Interviewer: How does a nanobody grip a surface where oily side chains sit among charged ones? That is the problem on our target, a restriction system protein Mrr-like N-terminal domain-containing protein from an Actinomycetes bacterium.

The target sequence is: MATSSSDSNLPSFNVLQEALLLMFKTFPGQSFTNLEIEKFVVQELGISDDAQKIPREKSRTELQYRLAWARTKAKGAGLIVRDGTKSWKSSP

The starting nanobody is: QVQLVESGGGLVQAGGSLRLSCAASGYISSIRMMGWYRQAPGKERELVAGIFVKSGIAYYADSVKGRFTISRDNAKNTVYLQMNSLKPEDTAVYYCAAAVYGGKLEFYWGQGTQVTVSS

Computed backbone of the complex, before any changes:
């Protein structure tokens, strides 16, 4: 976890990843949108309003950027697959 | 450590409605999801509807979308399933479920309530 952000407002990547995977383990085979994943992770980890507003790019927050990476790594590990353009489900 | 008590099942004619209730008690602070599964004779138990406790995100099986609505009363730790436009294919034992996370994900189940839809 040497690459974990020192920012006081966002959980580490591993914590974000664990929360994301909990969603898919709870409902195997169910599809979730990027927005639904973000909302779940925010609520599960108690991410503050201020942390949710940390900018990364014009149209994305830092949280959204990290969750996109978390989804990409989970896909690469064979744990989730795409289910449409903006949705994901657990791997069969 | 989590007890689930279902109610509201019964016999109803096709096209009718029923409302199921499931009250959670015990160590409820670690419940992540509550929902309903059903099992018809000769079939495997299937998810009907679920709701994440904190976010309120609800999910439905395709076979019930538009007919069933899951909701939760936070004050009573109770989840409801409003079942409208019932079909004979909805006949099953309906089980309340709670997903609890205390280091690993565990599911707790109620005893089940029979729903029978006559044609």
């Amino acid at each position: 976890m040497a690459t974990s952000s020192s920012d006081s407002n966002l959980p580490s990547f591993n914590v974000l990843q664990e929360a994301l995977l909990l969603m898919f383990k709870t409902f195997p085979g169910q599809s979730f949108t990027n927005l639904e994943i973000e909302k779940f992770v925010v609520q599960e980890l108690g991410i503050s309003d201020d942390a949710q507003k940390i900018p990364r790019e014009k149209s994305r927050t830092e949280l959204q950027y990290r969750l996109a990476w978390a989804r990409t790594k989970a896909k690469g590990a064979g744990l989730i697959v795409r289910d449409g353009t903006k949705s994901w489900k657990s791997s069969p | 450590q989590v007890q689930l008590v279902e109610s509201g099942g019964g016999l109803v004619q096709a096209g009718g409605s029923l409302r199921l209730s499931c009250a959670a008690s015990g160590y409820i602070s670690s419940i992540r999801m509550m929902g309903w599964y059903r099992q018809a004779p000769g079939k495997e138990r299937e998810l009907v509807a679920g709701i994440f406790v904190k976010s309120g995100i609800a999910y439905y099986a395709d076979s019930v979308k538009g007919r069933f609505t899951i909701s939760r009363d936070n004050a009573k730790n109770t989840v409801y399933l409003q079942m409208n436009s019932l079909k004979p294919e909805d006949t099953a034992v309906y089980y309340c479920a709670a997903a609890v996370y205390g280091g690993k994900l565990e599911f707790y189940w109620g005893q089940g309530t029979q729903v029978t839809v006559s044609s």

Designer: It has to cover the nonpolar surface without burying unpartnered charges. Every structure and binding effect I describe comes from a prediction model, not a laboratory measurement. Numbering runs sequentially along each chain, with no antibody scheme.

The mostly helical site presents nonpolar L22, M23, F27, F32 and F40 beside K25, T26, Q30, E36, K39, Q43 and E44. The binder meets it with F52, K54, S55, I57 and Y59 from CDR2, R32 and M33 from CDR1, Y101 and L105 from CDR3, and framework L47. Each variant is compared with the template, the best design so far.

Interviewer: Before I put Y59F on the order sheet, is it expected to hurt binding?

Designer: No, it is predicted to help. The binder's tyrosine rests on target F27, while phenylalanine also reaches Q30 and F32. Dropping the hydroxyl may let the ring settle against this largely nonpolar loop. Y59F enters the template.

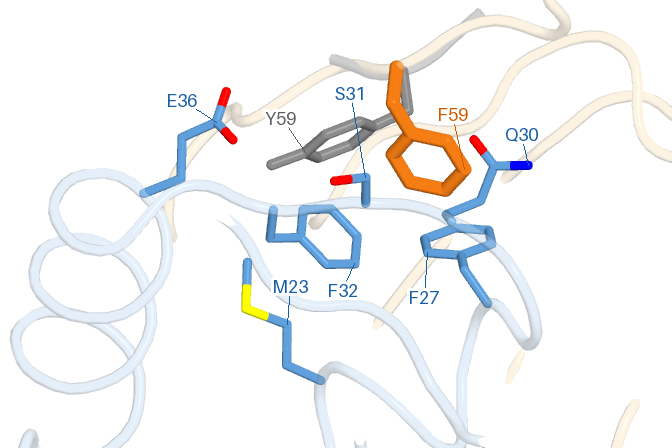
Y59F is shown with the old side chain gray, the new one orange and target residues, including F27, Q30 and F32, blue. The close-ups each come from a single predicted structure, whose polar contacts are dashed; some don't hold up in repeat predictions, and the text doesn't count them.

Interviewer: How would binding shift if the binder took on F59L?

Designer: It is predicted to strengthen greatly, so L59 is carried forward. Leucine touches the same target residues, and binder S55 gains packing and a backbone hydrogen bond with target K39. My inference is that a smaller hydrophobic side chain lets CDR2 seat better.

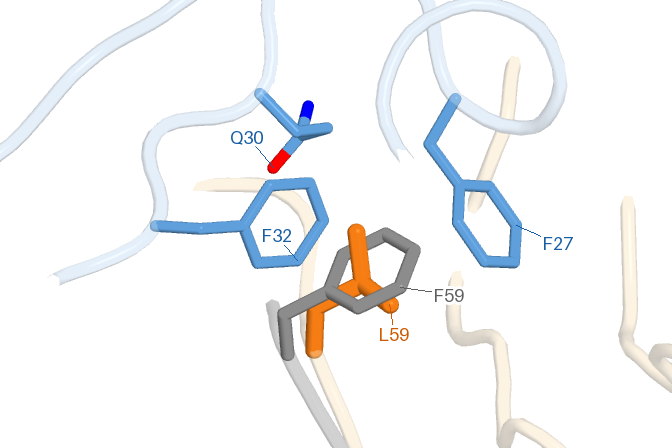
F59L is shown beside target F27, Q30 and F32.

Interviewer: Rank G50H/F52Y against the template. Which should bind more strongly?

Designer: The template, by a wide predicted margin. There, binder G50 just grazes target F27, and F52 nestles among target M23, T26, F27, F32 and F40. The variant cannot be placed reliably. Extra bulk and polarity may disrupt that cluster, but I cannot separate the edits.

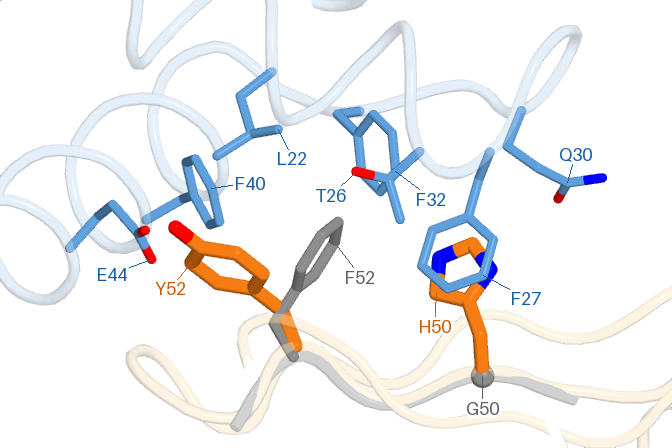
G50H/F52Y is laid onto the template's pose near target T26, F27, F32 and F40.

Interviewer: Would ordering L59Y/L105G cost me any binding?

Designer: Yes, predicted binding suffers badly, and no dependable complex emerges. The variant restores the less favored tyrosine at 59 and removes the CDR3 side chain lying against target K25 and T26. Position 59 could account for the loss, so the worth of L105 stays unclear.

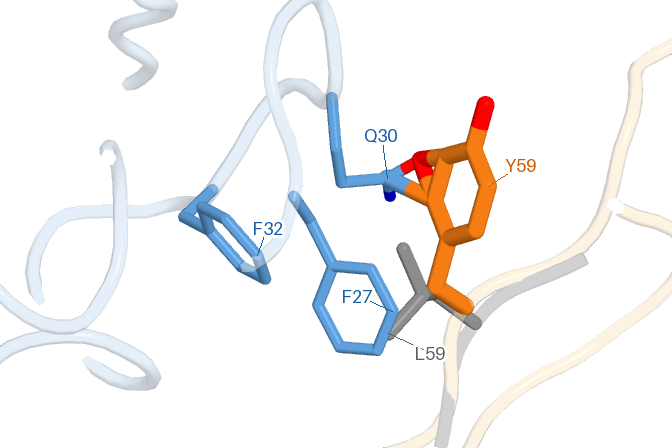
L59Y is shown near target F27, Q30 and F32.

Interviewer: What shift would L59D bring?

Designer: A sharp weakening is expected. Aspartate keeps target Q30 but loses F27 and F32, and binder S55 lets go of target K39. A carboxylate is costly to strip of water, which probably makes it a poor neighbor for those rings.

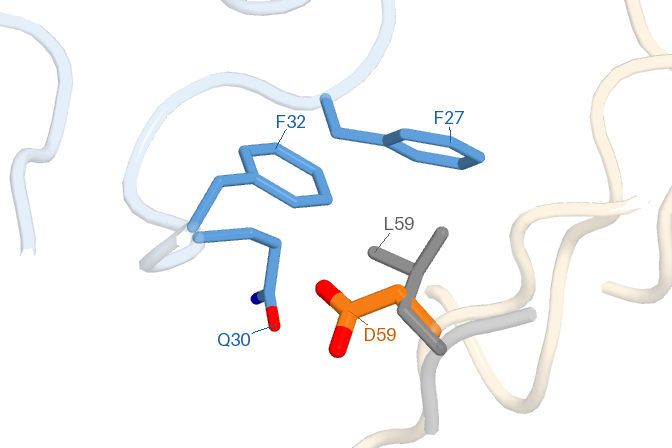
L59D is shown with target F27, Q30 and F32.

Interviewer: Which ranks higher, L59Y/Y101W or the template?

Designer: The template is computed to bind far more strongly. Tyrosine at 59 trades target Q30 for M23, and binder S55 again loses target K39. Tryptophan at 101 stays on target L22 but lacks the hydrogen bond to E18. I suspect position 59, though this pair alone cannot prove it.

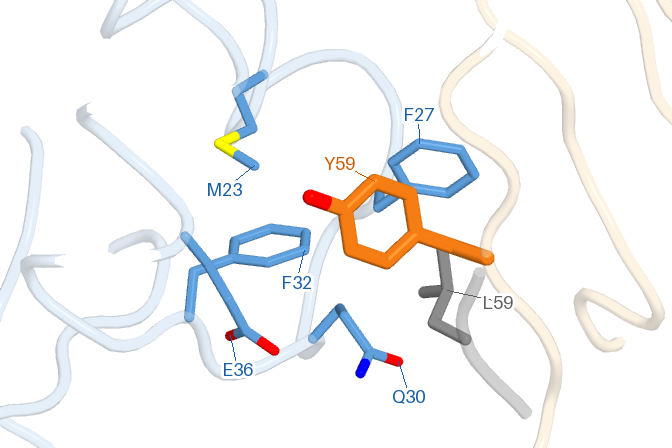
L59Y is shown among target M23, F27, Q30, F32 and E36.

Interviewer: Does an edit as small as I57L hurt?

Designer: Yes, modelled binding weakens. The binder's isoleucine lies along target E36, K39 and F40, whereas leucine touches F32 and E36. Moving the branch one carbon outward seems to spoil the fit against the helix, even with size and greasiness preserved.

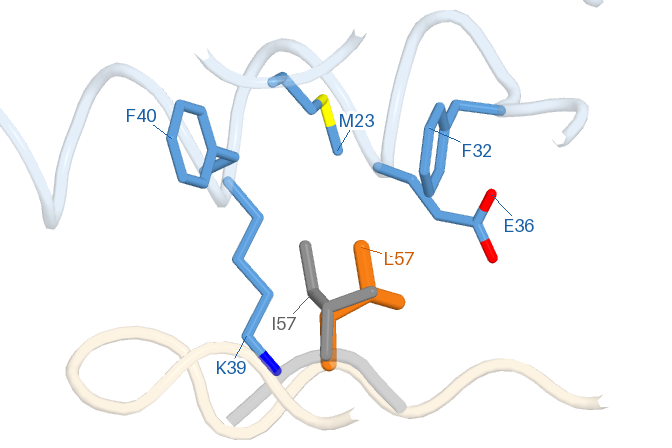
I57L is shown beside target F32, E36, K39 and F40.

Interviewer: How would binding respond to Y101W alone?

Designer: It is predicted to stay about the same, and the template keeps Y101. Tryptophan retains target L22, adds F40 and E44, and hydrogen bonds to T26 in place of E18. Either aromatic appears to serve, which points to L59Y as the liability when the two are paired.

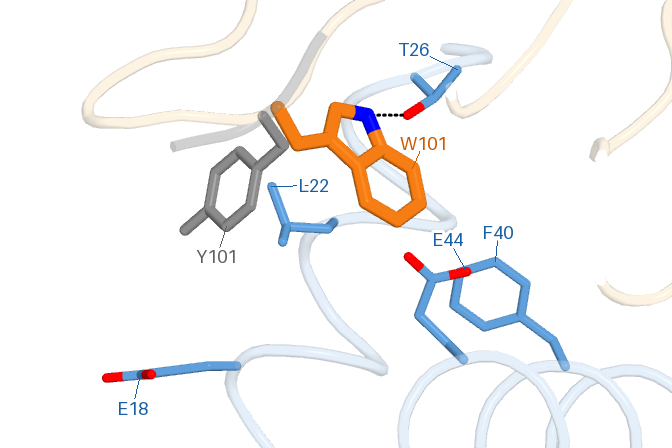
Y101W is shown with target E18, L22, T26, F40 and E44.

Interviewer: Rank F52I against the template.

Designer: The template is far ahead in predicted binding. Isoleucine replaces the ring lodged among target M23, T26, F27, F32 and F40, and the variant finds no convincing placement. A short, branched side chain presumably cannot fill the space of a flat ring.

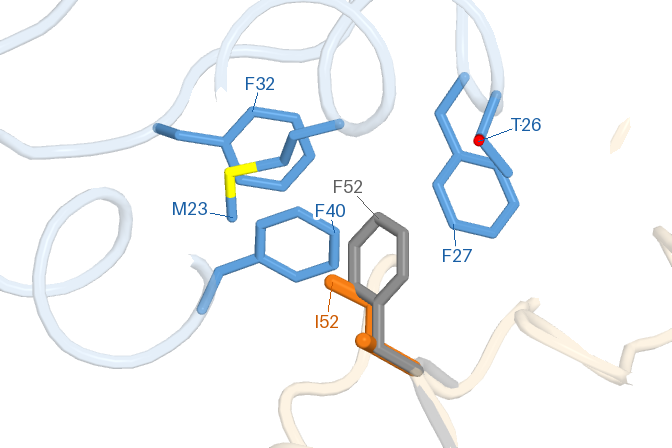
F52I is laid onto the template's pose among target M23, T26, F27, F32 and F40.

Interviewer: If I order I57T, should I expect binding to suffer?

Designer: Yes, the predicted loss is large. Threonine keeps isoleucine's branching, but is shorter and brings a hydroxyl to the spot facing target E36, K39 and F40. Lost nonpolar packing is a plausible cause, although the complex is too uncertain to show it.

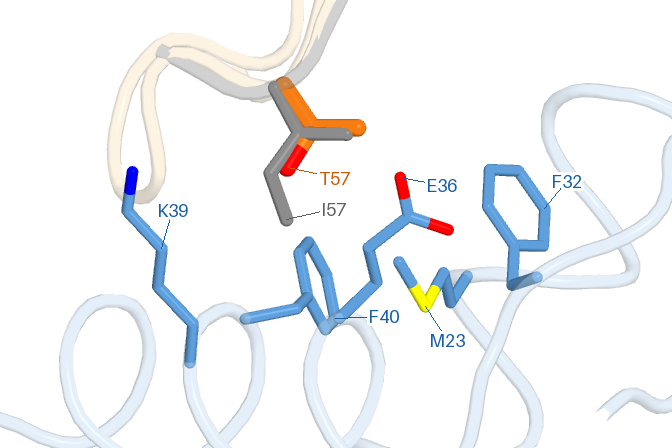
I57T is overlaid on the template's pose near target E36, K39 and F40.

Interviewer: Where would Y101R take binding?

Designer: Far down, according to the prediction. The binder's tyrosine leans on target L22 and hydrogen bonds to E18. Arginine could in principle pair with that glutamate, yet no reliable arrangement appears. A nearby opposite charge apparently does not make up for the ring.

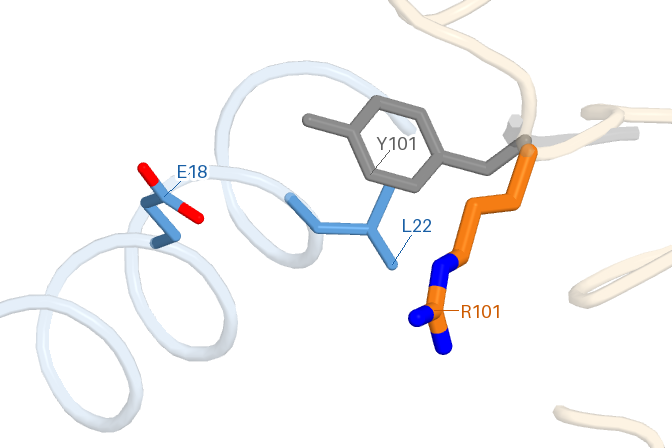
Y101R is shown beside target E18 and L22.

Interviewer: Between I57H/F107L and the template, which looks stronger?

Designer: The prediction heavily favors the template. Histidine puts a polar ring where isoleucine meets target E36, K39 and F40, while binder F107 only brushes target T26 to begin with. That makes 57 my suspect, but with two edits and no trustworthy structure, the cause stays open.

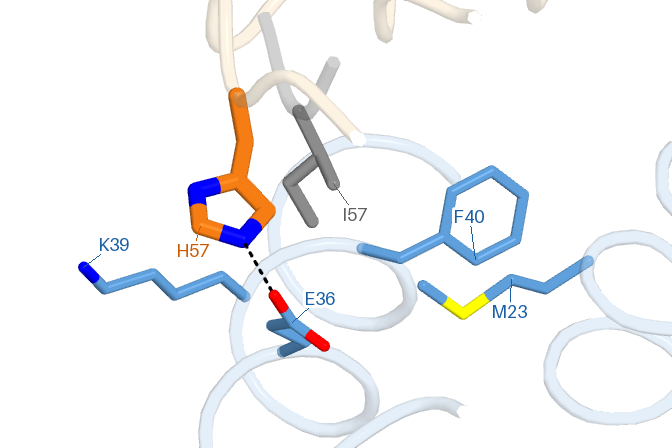
I57H is shown with target M23, E36, K39 and F40.

Interviewer: Is there any harm in ordering S55D?

Designer: Yes, binding is expected to fall steeply. The binder's serine sits against target K39 and Q43, with a backbone hydrogen bond to K39. The variant's position on the target is unresolved, so I can only infer that this close approach has little tolerance for a larger, charged group, even beside a lysine.

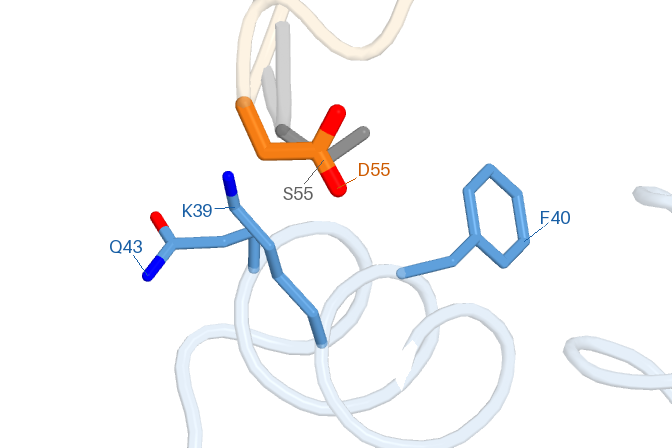
S55D is laid onto the template's pose near target K39, F40 and Q43.

Interviewer: How would binding change with F52W?

Designer: It is predicted to weaken greatly. Tryptophan keeps most of the old contacts, trading target F32 for L22. However, binder K54 loses target Q43, and binder S55 loses target K39. The larger ring may push the rest of CDR2 away from the helix.

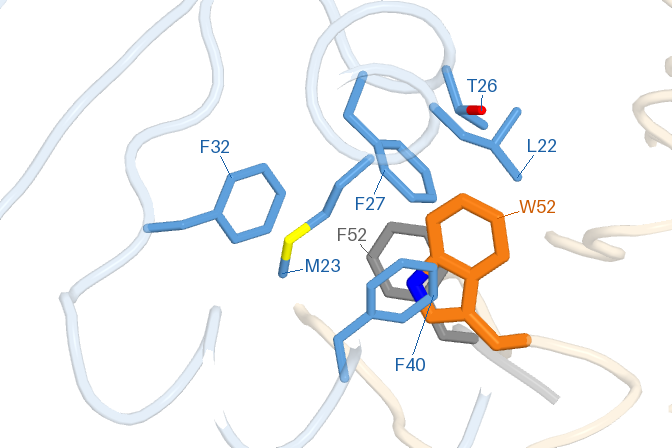
F52W is shown among target L22, M23, T26, F27, F32 and F40.

Interviewer: How does F52L rank against the template?

Designer: Far below it in predicted binding, with no settled geometry to inspect. Leucine is hydrophobic, but it lacks the flat face that the binder's phenylalanine offers target F27, F32 and F40. The swap that suits position 59 does not transfer here, probably because shape matters.

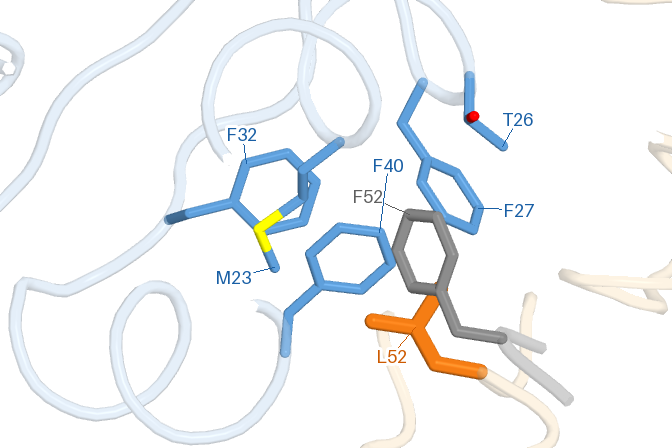
F52L is overlaid on the template's pose with target M23, T26, F27, F32 and F40.

Interviewer: Before K54R/S55A goes on the order sheet, does it hurt?

Designer: No, it improves predicted binding, and both edits join the template. Like the lysine, R54 contacts target Q43 and E44 and hydrogen bonds to the E44 backbone. A55 keeps serine's contacts with target K39 and Q43, including the backbone hydrogen bond. Elsewhere, binder Y101 moves its hydrogen bond from target E18 to T26 and gains contact with E44. These contacts do not clearly explain the gain, and neither edit can take sole credit.

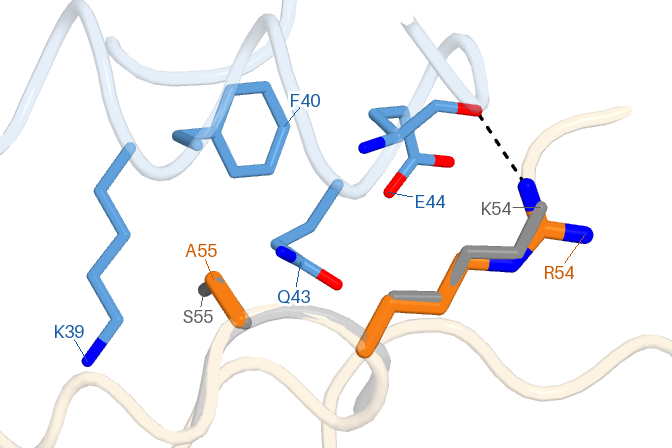
K54R/S55A is shown beside target K39, F40, Q43 and E44.

Interviewer: What happens to binding if this template takes on F52M?

Designer: The model expects it to weaken a great deal. Methionine reaches target M23, F27, F32 and F40 but misses T26, and binder Y101 loses target T26 and E44. A new salt bridge from binder R54 to target E44 does not compensate. A flexible chain may brace the interface less well than the phenyl ring.

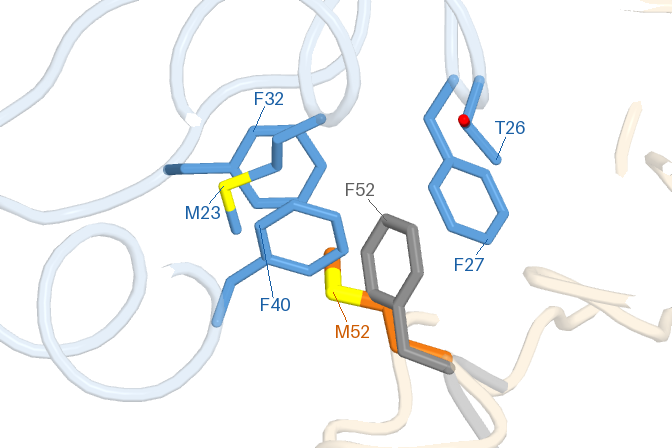
F52M is shown among target M23, T26, F27, F32 and F40.

Interviewer: Rank Y101D against the template.

Designer: The template is predicted to bind much more strongly. Its tyrosine covers target L22, F40 and E44 and hydrogen bonds to T26, while aspartate makes no lasting contact. Binder A55 also loses its backbone hydrogen bond to target K39. Aspartate is probably too short, and target E18 and E44 may repel it.

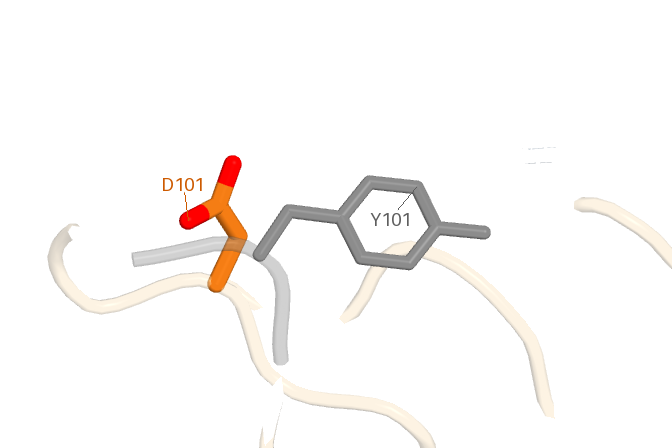
Y101D is shown with the old binder laid onto the new pose and no target residue close enough to draw.

Interviewer: Which design comes out best overall?

Designer: The one carrying K54R/S55A/Y59L relative to the start. Its predicted binding is far better than the starting nanobody's, and its interface is modelled with confidence.

Its sequence is: QVQLVESGGGLVQAGGSLRLSCAASGYISSIRMMGWYRQAPGKERELVAGIFVRAGIALYADSVKGRFTISRDNAKNTVYLQMNSLKPEDTAVYYCAAAVYGGKLEFYWGQGTQVTVSS

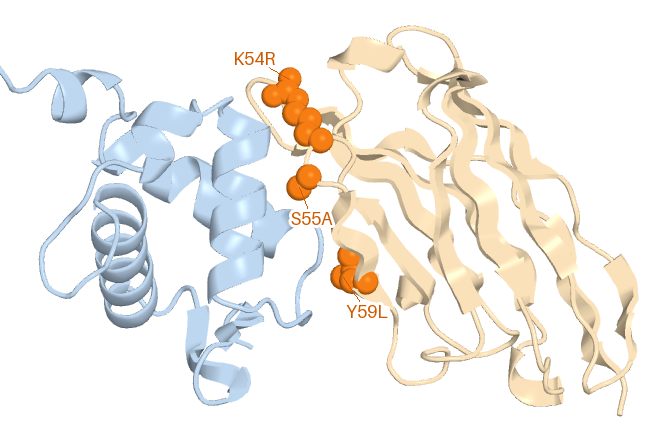
The final complex is shown with the target pale blue, the binder pale orange and the side chains of K54R/S55A/Y59L as orange spheres.

Interviewer: So what does this target want from a binder?

Designer: The predictions favor a closely fitted, hydrophobic CDR2. At its center is phenylalanine at 52, among target M23, F27, F32 and F40. Isoleucine at 57 suits the helix at target E36, K39 and F40, and compact leucine at 59 suits the loop at target F27, Q30 and F32. Arginine at 54 and alanine at 55 are favored as a pair, with hydrogen bonds involving the backbone at target E44 and K39.

In CDR3, they favor an aromatic at 101, either tyrosine or tryptophan, over target L22. Binder R32 forms a salt bridge with target E44, and binder M33, L47, L105 and F107 add packing, though no variant isolates their value.

The predictions argue against aspartate at 55, 59 or 101, arginine at 101, tyrosine at 59, and leucine or threonine at 57. They also disfavor replacing the ring at 52 with a bigger one or an aliphatic chain. On this surface, a side chain appears to need a matching shape as well as nonpolar character.